Mutating an antibody Fv against Treponema pallidum HPr

The site on the phosphocarrier protein HPr from Treponema pallidum poses a mixed chemical problem. Small hydrophobic side chains lie among charged ones, mostly acidic, across β-strands, loops and a helix, so a binder has to cover nonpolar surface without leaving buried charges unpaired. All structures here are predictions, and every effect on binding is computed from them rather than measured.

Target: MVVKTVRVLNRAGVHARPAALIVQAASRFDSKIMLVRDTIRVNAKSIMGVMAMAAGCGSELELVVEGPDEVAALSAIERLFQNKFEEE

Starting Fv: VH: QVQLVQSGAEVKKPGASVKVSCKASGYTFSVHVINWMRQAPGQGLEWMGWIYPRLNEKTYADKFQGRVTFTLDTSISTAYMELSRLRSDDTAVYYCARLSSSLPILGLLDIWGQGTLVTVSS VL: DVVMTQSPLSLPVTLGQPASISCRSSQSVVGRDGYTNLHWYLQKPGQSPQLLIYEVSNRASGVPDRFSGSGSGTDFTLKISRVEAEDVGVYYCMQKRYSTFTFGQGTKLEIK

Structure prediction before any mutation:
Amino acid sequence: MVVKTVRVLNRAGVHARPAALIVQAASRFDSKIMLVRDTIRVNAKSIMGVMAMAAGCGSELELVVEGPDEVAALSAIERLFQNKFEEE
Amino acid sequence: QVQLVQSGAEVKKPGASVKVSCKASGYTFSVHVINWMRQAPGQGLEWMGWIYPRLNEKTYADKFQGRVTFTLDTSISTAYMELSRLRSDDTAVYYCARLSSSLPILGLLDIWGQGTLVTVSS
Amino acid sequence: DVVMTQSPLSLPVTLGQPASISCRSSQSVVGRDGYTNLHWYLQKPGQSPQLLIYEVSNRASGVPDRFSGSGSGTDFTLKISRVEAEDVGVYYCMQKRYSTFTFGQGTKLEIK
Repeated sequence: MVVKTVRVLNRAGVHARPAALIVQAASRFDSKIMLVRDTIRVNAKSIMGVMAMAAGCGSELELVVEGPDEVAALSAIERLFQNKFEEE
Repeated sequence: QVQLVQSGAEVKKPGASVKVSCKASGYTFSVHVINWMRQAPGQGLEWMGWIYPRLNEKTYADKFQGRVTFTLDTSISTAYMELSRLRSDDTAVYYCARLSSSLPILGLLDIWGQGTLVTVSS
Repeated sequence: DVVMTQSPLSLPVTLGQPASISCRSSQSVVGRDGYTNLHWYLQKPGQSPQLLIYEVSNRASGVPDRFSGSGSGTDFTLKISRVEAEDVGVYYCMQKRYSTFTFGQGTKLEIK
């Protein structure tokens, strides 16, 4: 298991487009991938789950990944956050 | 400074329980998984399980399932390990260690407590 | 279950001489992503374990360059080019499989 804090850096936050990017990236991996905000836990492979988290700009999340490709999976999802989902 | 400070040595009789504390300081307690290990005299390290404070989620190694319990007091940044129905072969130094959340050692044990000697004797 | 086997279990060494420790895993320690989950810890006398080498060959912060790791698949080696008095302790290879940590039996390095 690997756990790392990520921050929402894009102005609009995790709306439909960033949520779709997260789900698309996460779905390429066999590992279990969770996003955690406070006590809210969502499956990063579920569009409804990621949307329901309602993470705004400046939100901090824990990215929790466990599985056979956990390091690569964590890196891929973290890059989306670092690159602001290719948004402002 | 980042550290884990454990409770002091304990002497127990067979059949008793022991509860070891692990107090964290210098970092955000909730975001780092805590692992527990033990080391019997003259033996190697043995992994006992982990607890994730943010969610109060835990896993126990199969050998300890049913005898070990991990708990938390987040108000004082402290993790606990309780081992029940003690036997003489539970005599060991018990360690807590945190899981690193930072590259390049992501997911490895980076900070260890000083250890707690538990002696089980009749 | 993965079994980690170290050799030798006791290693007396003269100061300034090289030392070599072998570690063998019962299964491949390479993840599906190519990450090799083989690491080395040192437990100095009276201290808790500390990370020495990660991912086969990378030195942890503050570890002198006289320490080197190598290997692939199931066979791994830790080398000390010139042993110093501060190197005394028990060396463990360790593998991580997802959340589970498995340590070797340990190699006790002593100055003779």

HC and LC mark the binder's heavy and light chains, each numbered sequentially. In the starting design, the first baseline, CDR-H2 lies against the target's strands, CDR-H3 reaches target V2 and L74, and the LC loops meet target M1 and the stretch from E66 to A72.

1. HC H32→K, LC G31→H and LC N37→Y together rank far worse than the baseline. Of the original residues, only LC G31 reaches the target, grazing P68. The variant has no reliable pose, so the loss cannot be traced to one mutation.

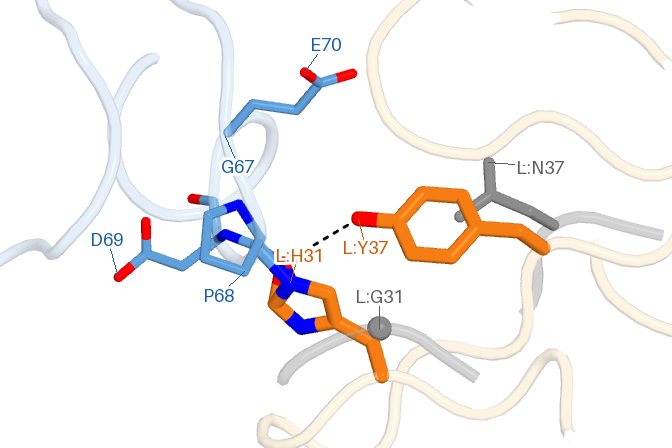
LC G31→H and LC N37→Y near target G67, P68, D69 and E70, with old side chains gray, new ones orange and target residues blue. The close-ups each come from a single predicted structure, whose polar contacts are dashed; the text goes by what most predictions agree on, which may be fewer bonds.

2. With LC G31→H alone, predicted affinity falls sharply. An imidazole ring replaces the CDR-L1 glycine beside target P68, and the complex is no longer modelled with confidence. This mutation could account for the previous loss, although the contacts do not show why.

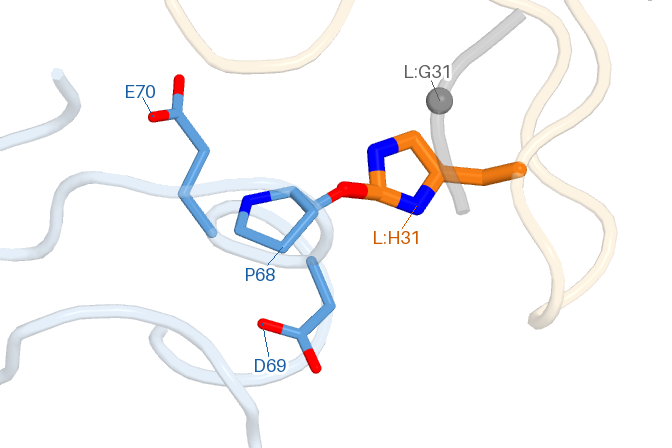
LC G31→H beside target P68, D69 and E70.

3. LC R97→T ranks better and becomes the baseline. Neither residue makes a lasting target contact, so the contacts do not explain the gain. An indirect effect on CDR-L3 is possible, since the flanking LC K96 and Y98 both engage the target.

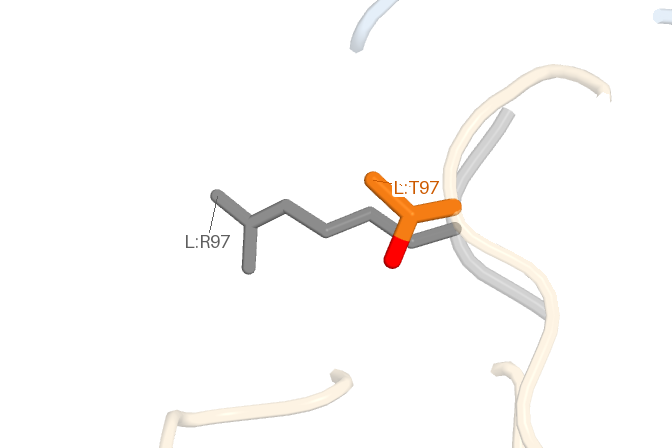
LC R97→T, with no target residue near enough to draw.

4. Pairing HC Y52→I with HC L106→V is computed to be strongly unfavorable. In the baseline, HC Y52 covers target V3 and V64 and hydrogen-bonds to E62, while HC L106 rests against target V2 and L74. Isoleucine lacks the ring and hydroxyl, and valine has less reach than leucine. Either change may explain why no dependable pose emerges.

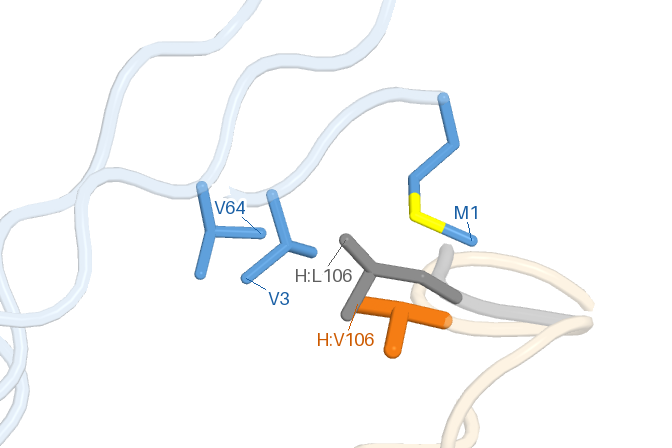
HC L106→V with target M1, V3 and V64, the old binder overlaid on the new pose.

5. LC K96→L ranks far lower. The CDR-L3 lysine forms a salt bridge with target E70 and a hydrogen bond to the backbone of target M1. Leucine can make neither, and the pose becomes uncertain, which suggests that the ammonium group anchors this loop.

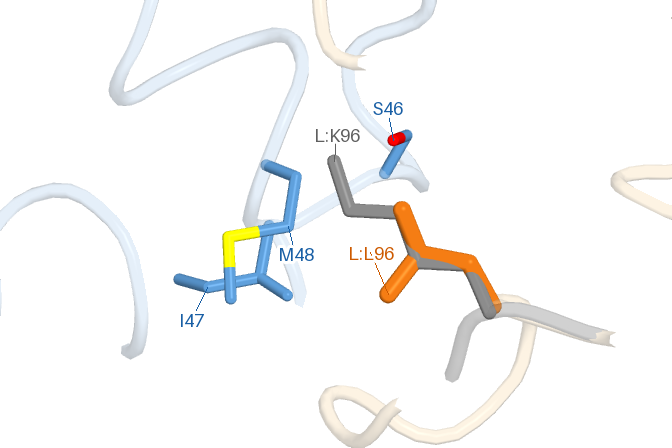
LC K96→L with target S46, I47 and M48, overlaid in the variant's pose.

6. Predicted affinity falls steeply with HC S102→L, HC L103→P and LC T97→L. The original residues offer only a glancing contact between HC L103 and target K4. Proline might distort CDR-H3, but there is no trustworthy pose and its effect is not isolated.

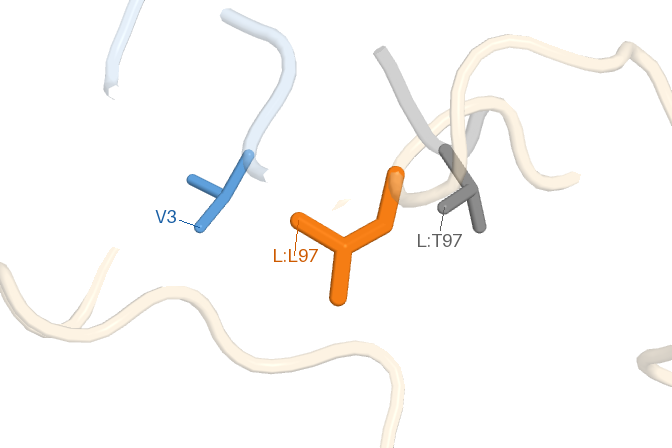
LC T97→L with target V3, overlaid in the variant's pose.

7. HC R54→N, HC L108→A and LC G31→H rank about level with the baseline, which is retained. HC R54 lies against target D38 and forms a salt bridge with E62. The variant docks differently, with HC N54 hydrogen-bonding to target S27 and the K45 backbone, while HC A108 and LC H31 make no stable contact. The tie therefore says little about what the original pose tolerates.

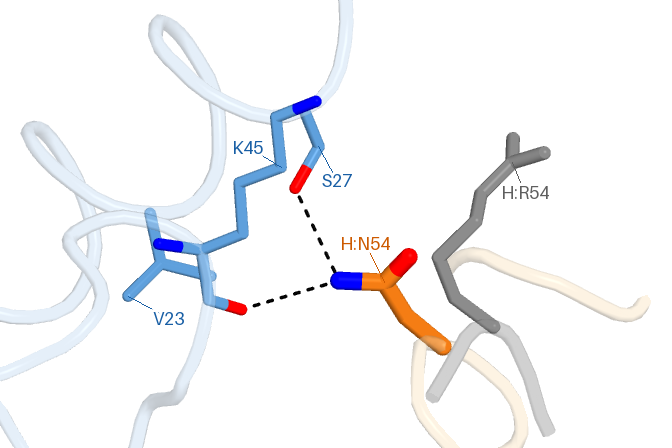
HC R54→N with target V23, S27 and K45, overlaid in the variant's pose.

8. On its own, HC R54→N ranks far worse. The short, neutral asparagine cannot reproduce the salt bridge to target E62, and no convincing pose is found. A long cation appears well suited to the acidic patch at target D38 and E62.

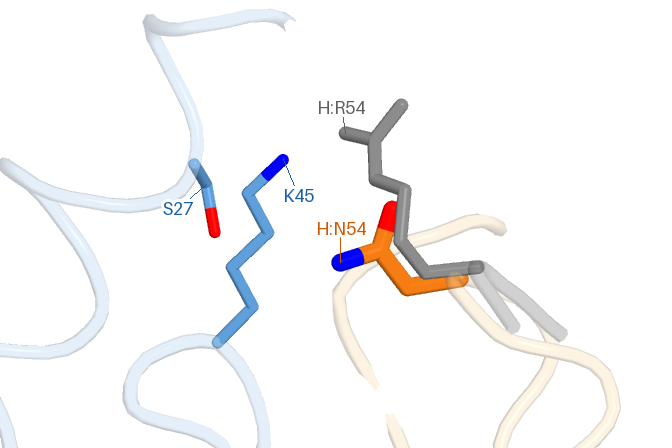
HC R54→N with target S27 and K45, overlaid in the variant's pose.

9. The combination of HC R54→K, HC L99→W and HC L103→Q is computed to be highly unfavorable. Lysine keeps the charge that pairs with target E62 but loses the branched guanidinium group, and the two leucines only brush target M1 and K4, respectively. With the pose unresolved, the lysine's effect cannot be separated from those of the bulky tryptophan and the glutamine.

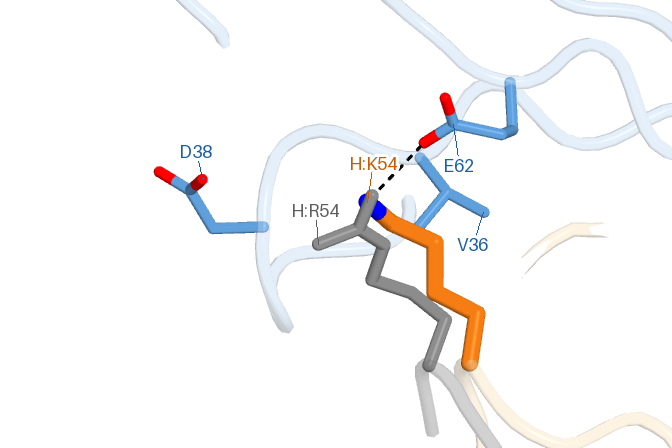
HC R54→K near target V36, D38 and E62.

10. HC V31→I, HC R54→L and HC S101→T rank much lower. In the baseline, HC V31 lies against target E62, and HC S101 skims target V3 and K4. Both gain bulk while HC position 54 loses its charge. The missing salt bridge is a plausible cause, but no reliable pose supports that reading.

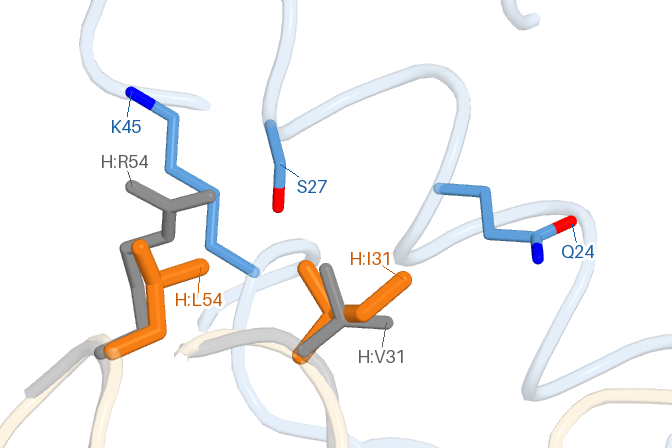
HC R54→L and HC V31→I with target Q24, S27 and K45, overlaid in the variant's pose.

11. With HC H32→K and HC L103→R, predicted affinity rises, and both are carried forward. Where leucine hardly reaches target K4, HC R103 extends to the helix, hydrogen-bonding to target S75 and forming a salt bridge with E78. HC L106 also gains contact with target K4, while HC Y52 loses target V3. HC position 32 has no steady partner before or after, so the arginine is the likelier contributor, though it is not tested alone.

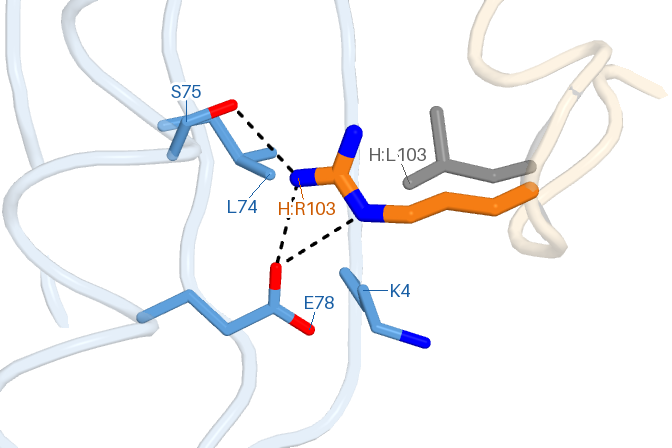
HC L103→R with target K4, L74, S75 and E78.

12. HC L108→A with LC N37→Y ranks far worse. Neither original residue holds a target contact, and the variant cannot be placed with confidence. The contacts leave this loss unexplained, although HC L108 may support CDR-H3 from within.

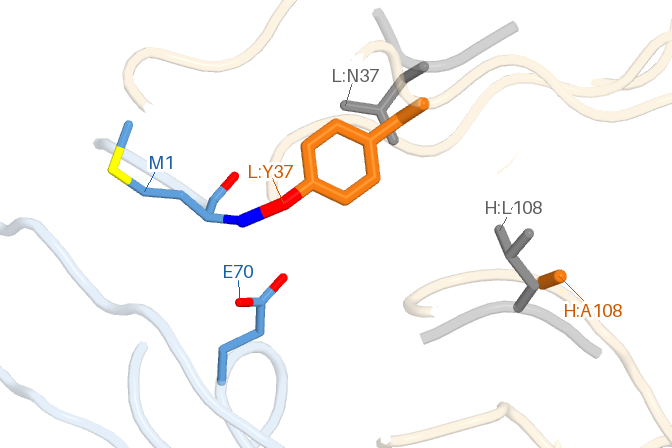
LC N37→Y and HC L108→A with target M1 and E70, overlaid in the variant's pose.

13. HC F29→S, HC P53→I and LC N37→Y are computed to be favorable, and all three enter the baseline. LC Y37 lies against target E70 and V71, which the asparagine does not engage. HC positions 29 and 53 stay out of contact, but HC K32 now meets target V3, hydrogen-bonds to T5 and forms a salt bridge with E62, as HC V31 leaves that glutamate. The HC mutations may reshape their loops to bring the lysine in, so the tyrosine cannot take sole credit.

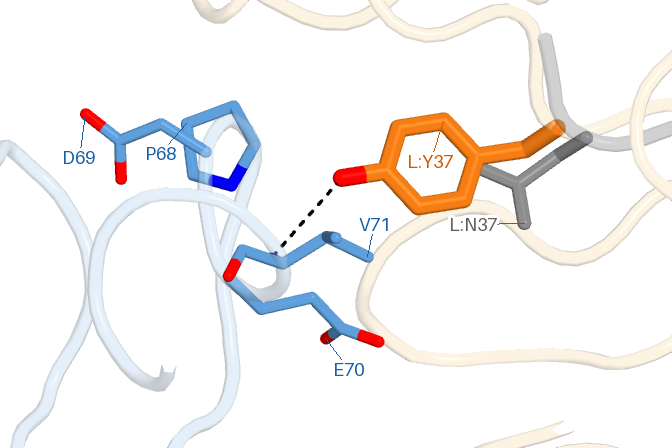
LC N37→Y with target P68, D69, E70 and V71.

14. Predicted affinity falls with HC R54→L, HC E57→W and HC S100→N. HC L54 keeps contact with target V36 but gives up D38 and the E62 salt bridge. HC W57 trades the salt bridge to target R41 for packing against target M1, K32 and M34, and HC position 100 remains unengaged. HC K32, Y52 and L55 also shed some packing, and the new contacts apparently do not repay these losses.

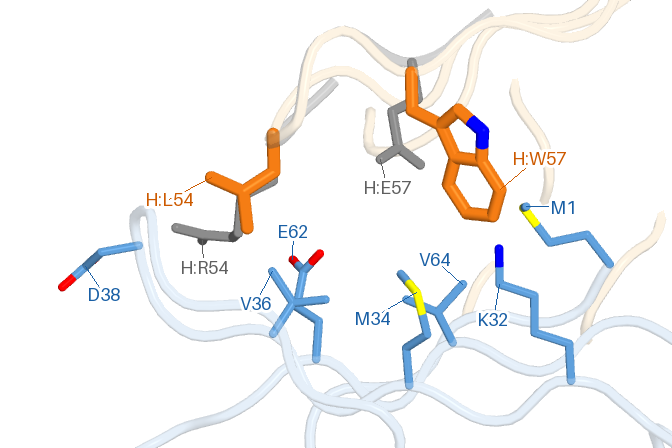
HC R54→L and HC E57→W with target M1, K32, M34, V36, D38 and E62.

15. HC L55→A ranks far lower. The CDR-H2 leucine spans target V36, T39 and R41, a surface that a methyl group is too small to cover. No dependable pose remains, consistent with a need for nonpolar bulk here.

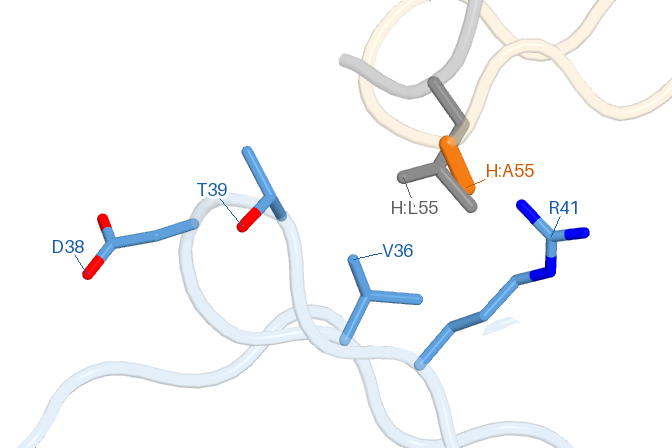
HC L55→A near target V36, D38, T39 and R41.

16. LC G31→Y leaves predicted affinity essentially unchanged and is not kept. The tyrosine settles against target E70, while LC R32 exchanges its backbone hydrogen bond and packing with target P68 for a salt bridge to D69. HC R54 also loses packing against target E62. Gains and losses seem to cancel.

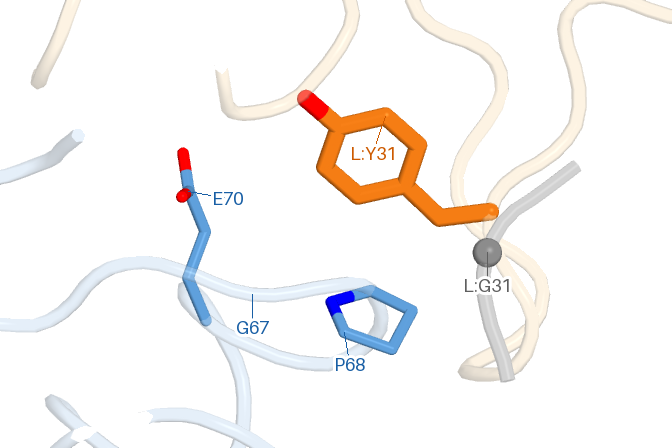
LC G31→Y beside target G67, P68 and E70.

17. LC G31→F ranks on a par with the baseline, which stands. The phenylalanine finds no lasting partner, LC R32 releases target P68, and LC D33 loses target D69. Elsewhere, HC V33 gains target M1, HC W50 gains target E66, and HC R103 approaches the like charge of target K4. Since this baseline tolerates both aromatic rings, size alone is unlikely to explain the earlier histidine result.

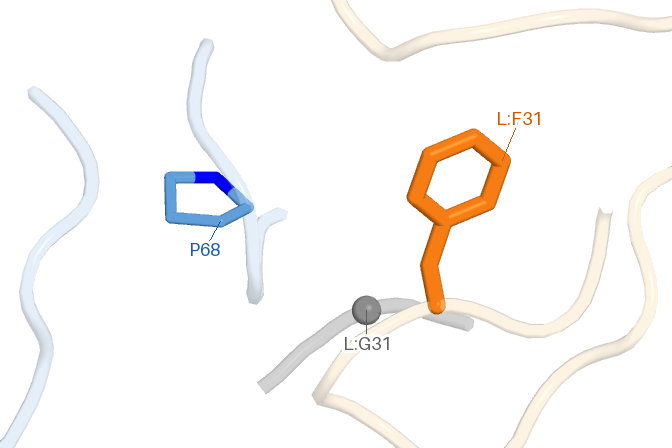
LC G31→F beside target P68.

18. HC R54→Q is computed to be unfavorable. Glutamine still touches target D38 and hydrogen-bonds to its backbone, but it loses target V36 and the salt bridge with E62, against which HC Y52 now rests. As with asparagine, a neutral amide seems an inadequate substitute for arginine's charge and reach.

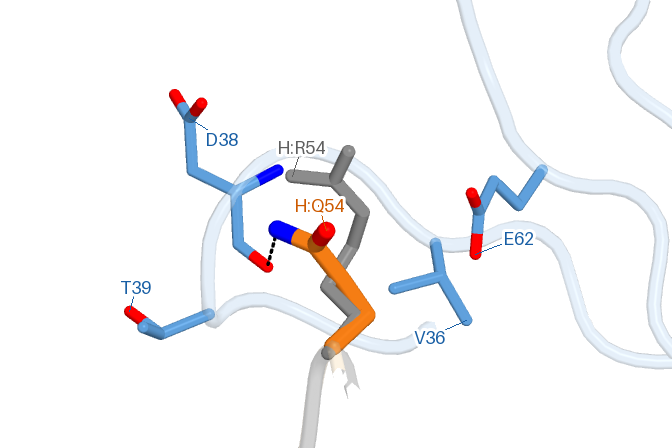
HC R54→Q with target V36, D38, T39 and E62.

19. HC E57→W, LC R32→S and LC Y37→Q rank about the same and are not adopted. HC W57 replaces the salt bridge to target R41 with packing against target M1 and M34. LC S32 loses the salt bridge to target D30 but keeps the P68 contacts and adds a hydrogen bond to that residue's backbone. LC Q37 leaves target E70 and only grazes V71. The new contacts may offset the lost ones.

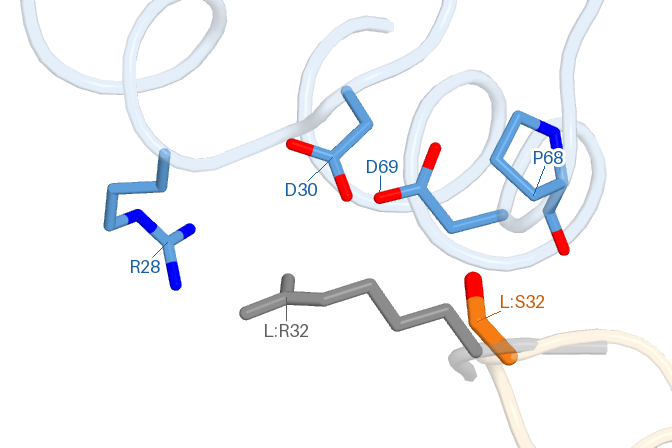
LC R32→S with target R28, D30, P68 and D69.

The best design is variant 13, which ranks far better than the start and has a confidently predicted interface. It carries HC F29→S, H32→K, P53→I and L103→R, with LC N37→Y and R97→T.

Final Fv: VH: QVQLVQSGAEVKKPGASVKVSCKASGYTSSVKVINWMRQAPGQGLEWMGWIYIRLNEKTYADKFQGRVTFTLDTSISTAYMELSRLRSDDTAVYYCARLSSSRPILGLLDIWGQGTLVTVSS VL: DVVMTQSPLSLPVTLGQPASISCRSSQSVVGRDGYTYLHWYLQKPGQSPQLLIYEVSNRASGVPDRFSGSGSGTDFTLKISRVEAEDVGVYYCMQKTYSTFTFGQGTKLEIK

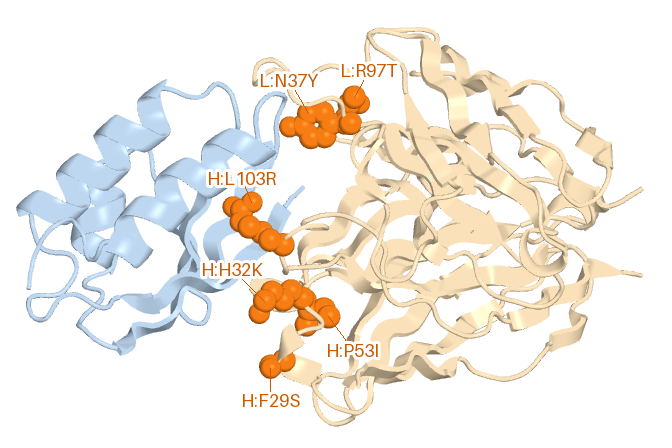
The final complex, with the target pale blue, the binder pale orange and side chains that differ from the start as orange spheres.

The predictions favor long cationic side chains facing the target's glutamates: HC R54 and HC K32 at E62, LC K96 at E70, and HC R103 at E78. Single mutations support HC R54 and LC K96, whereas the other two appear only in combinations. Around these charges, the models favor substantial nonpolar or aromatic side chains, most clearly HC L55 over target V36, T39 and R41. Less direct evidence supports HC Y52 over target V36 and V64, and HC L106 against target V2, K4 and L74.

HC E57, LC R32 and LC Y37 appear more negotiable, at least when changed together, and LC position 31 accepts tyrosine or phenylalanine without predicted gain. The predictions argue against neutral residues at HC 54, leucine at LC 96, truncation of HC L55 and, in the starting background, histidine at LC 31.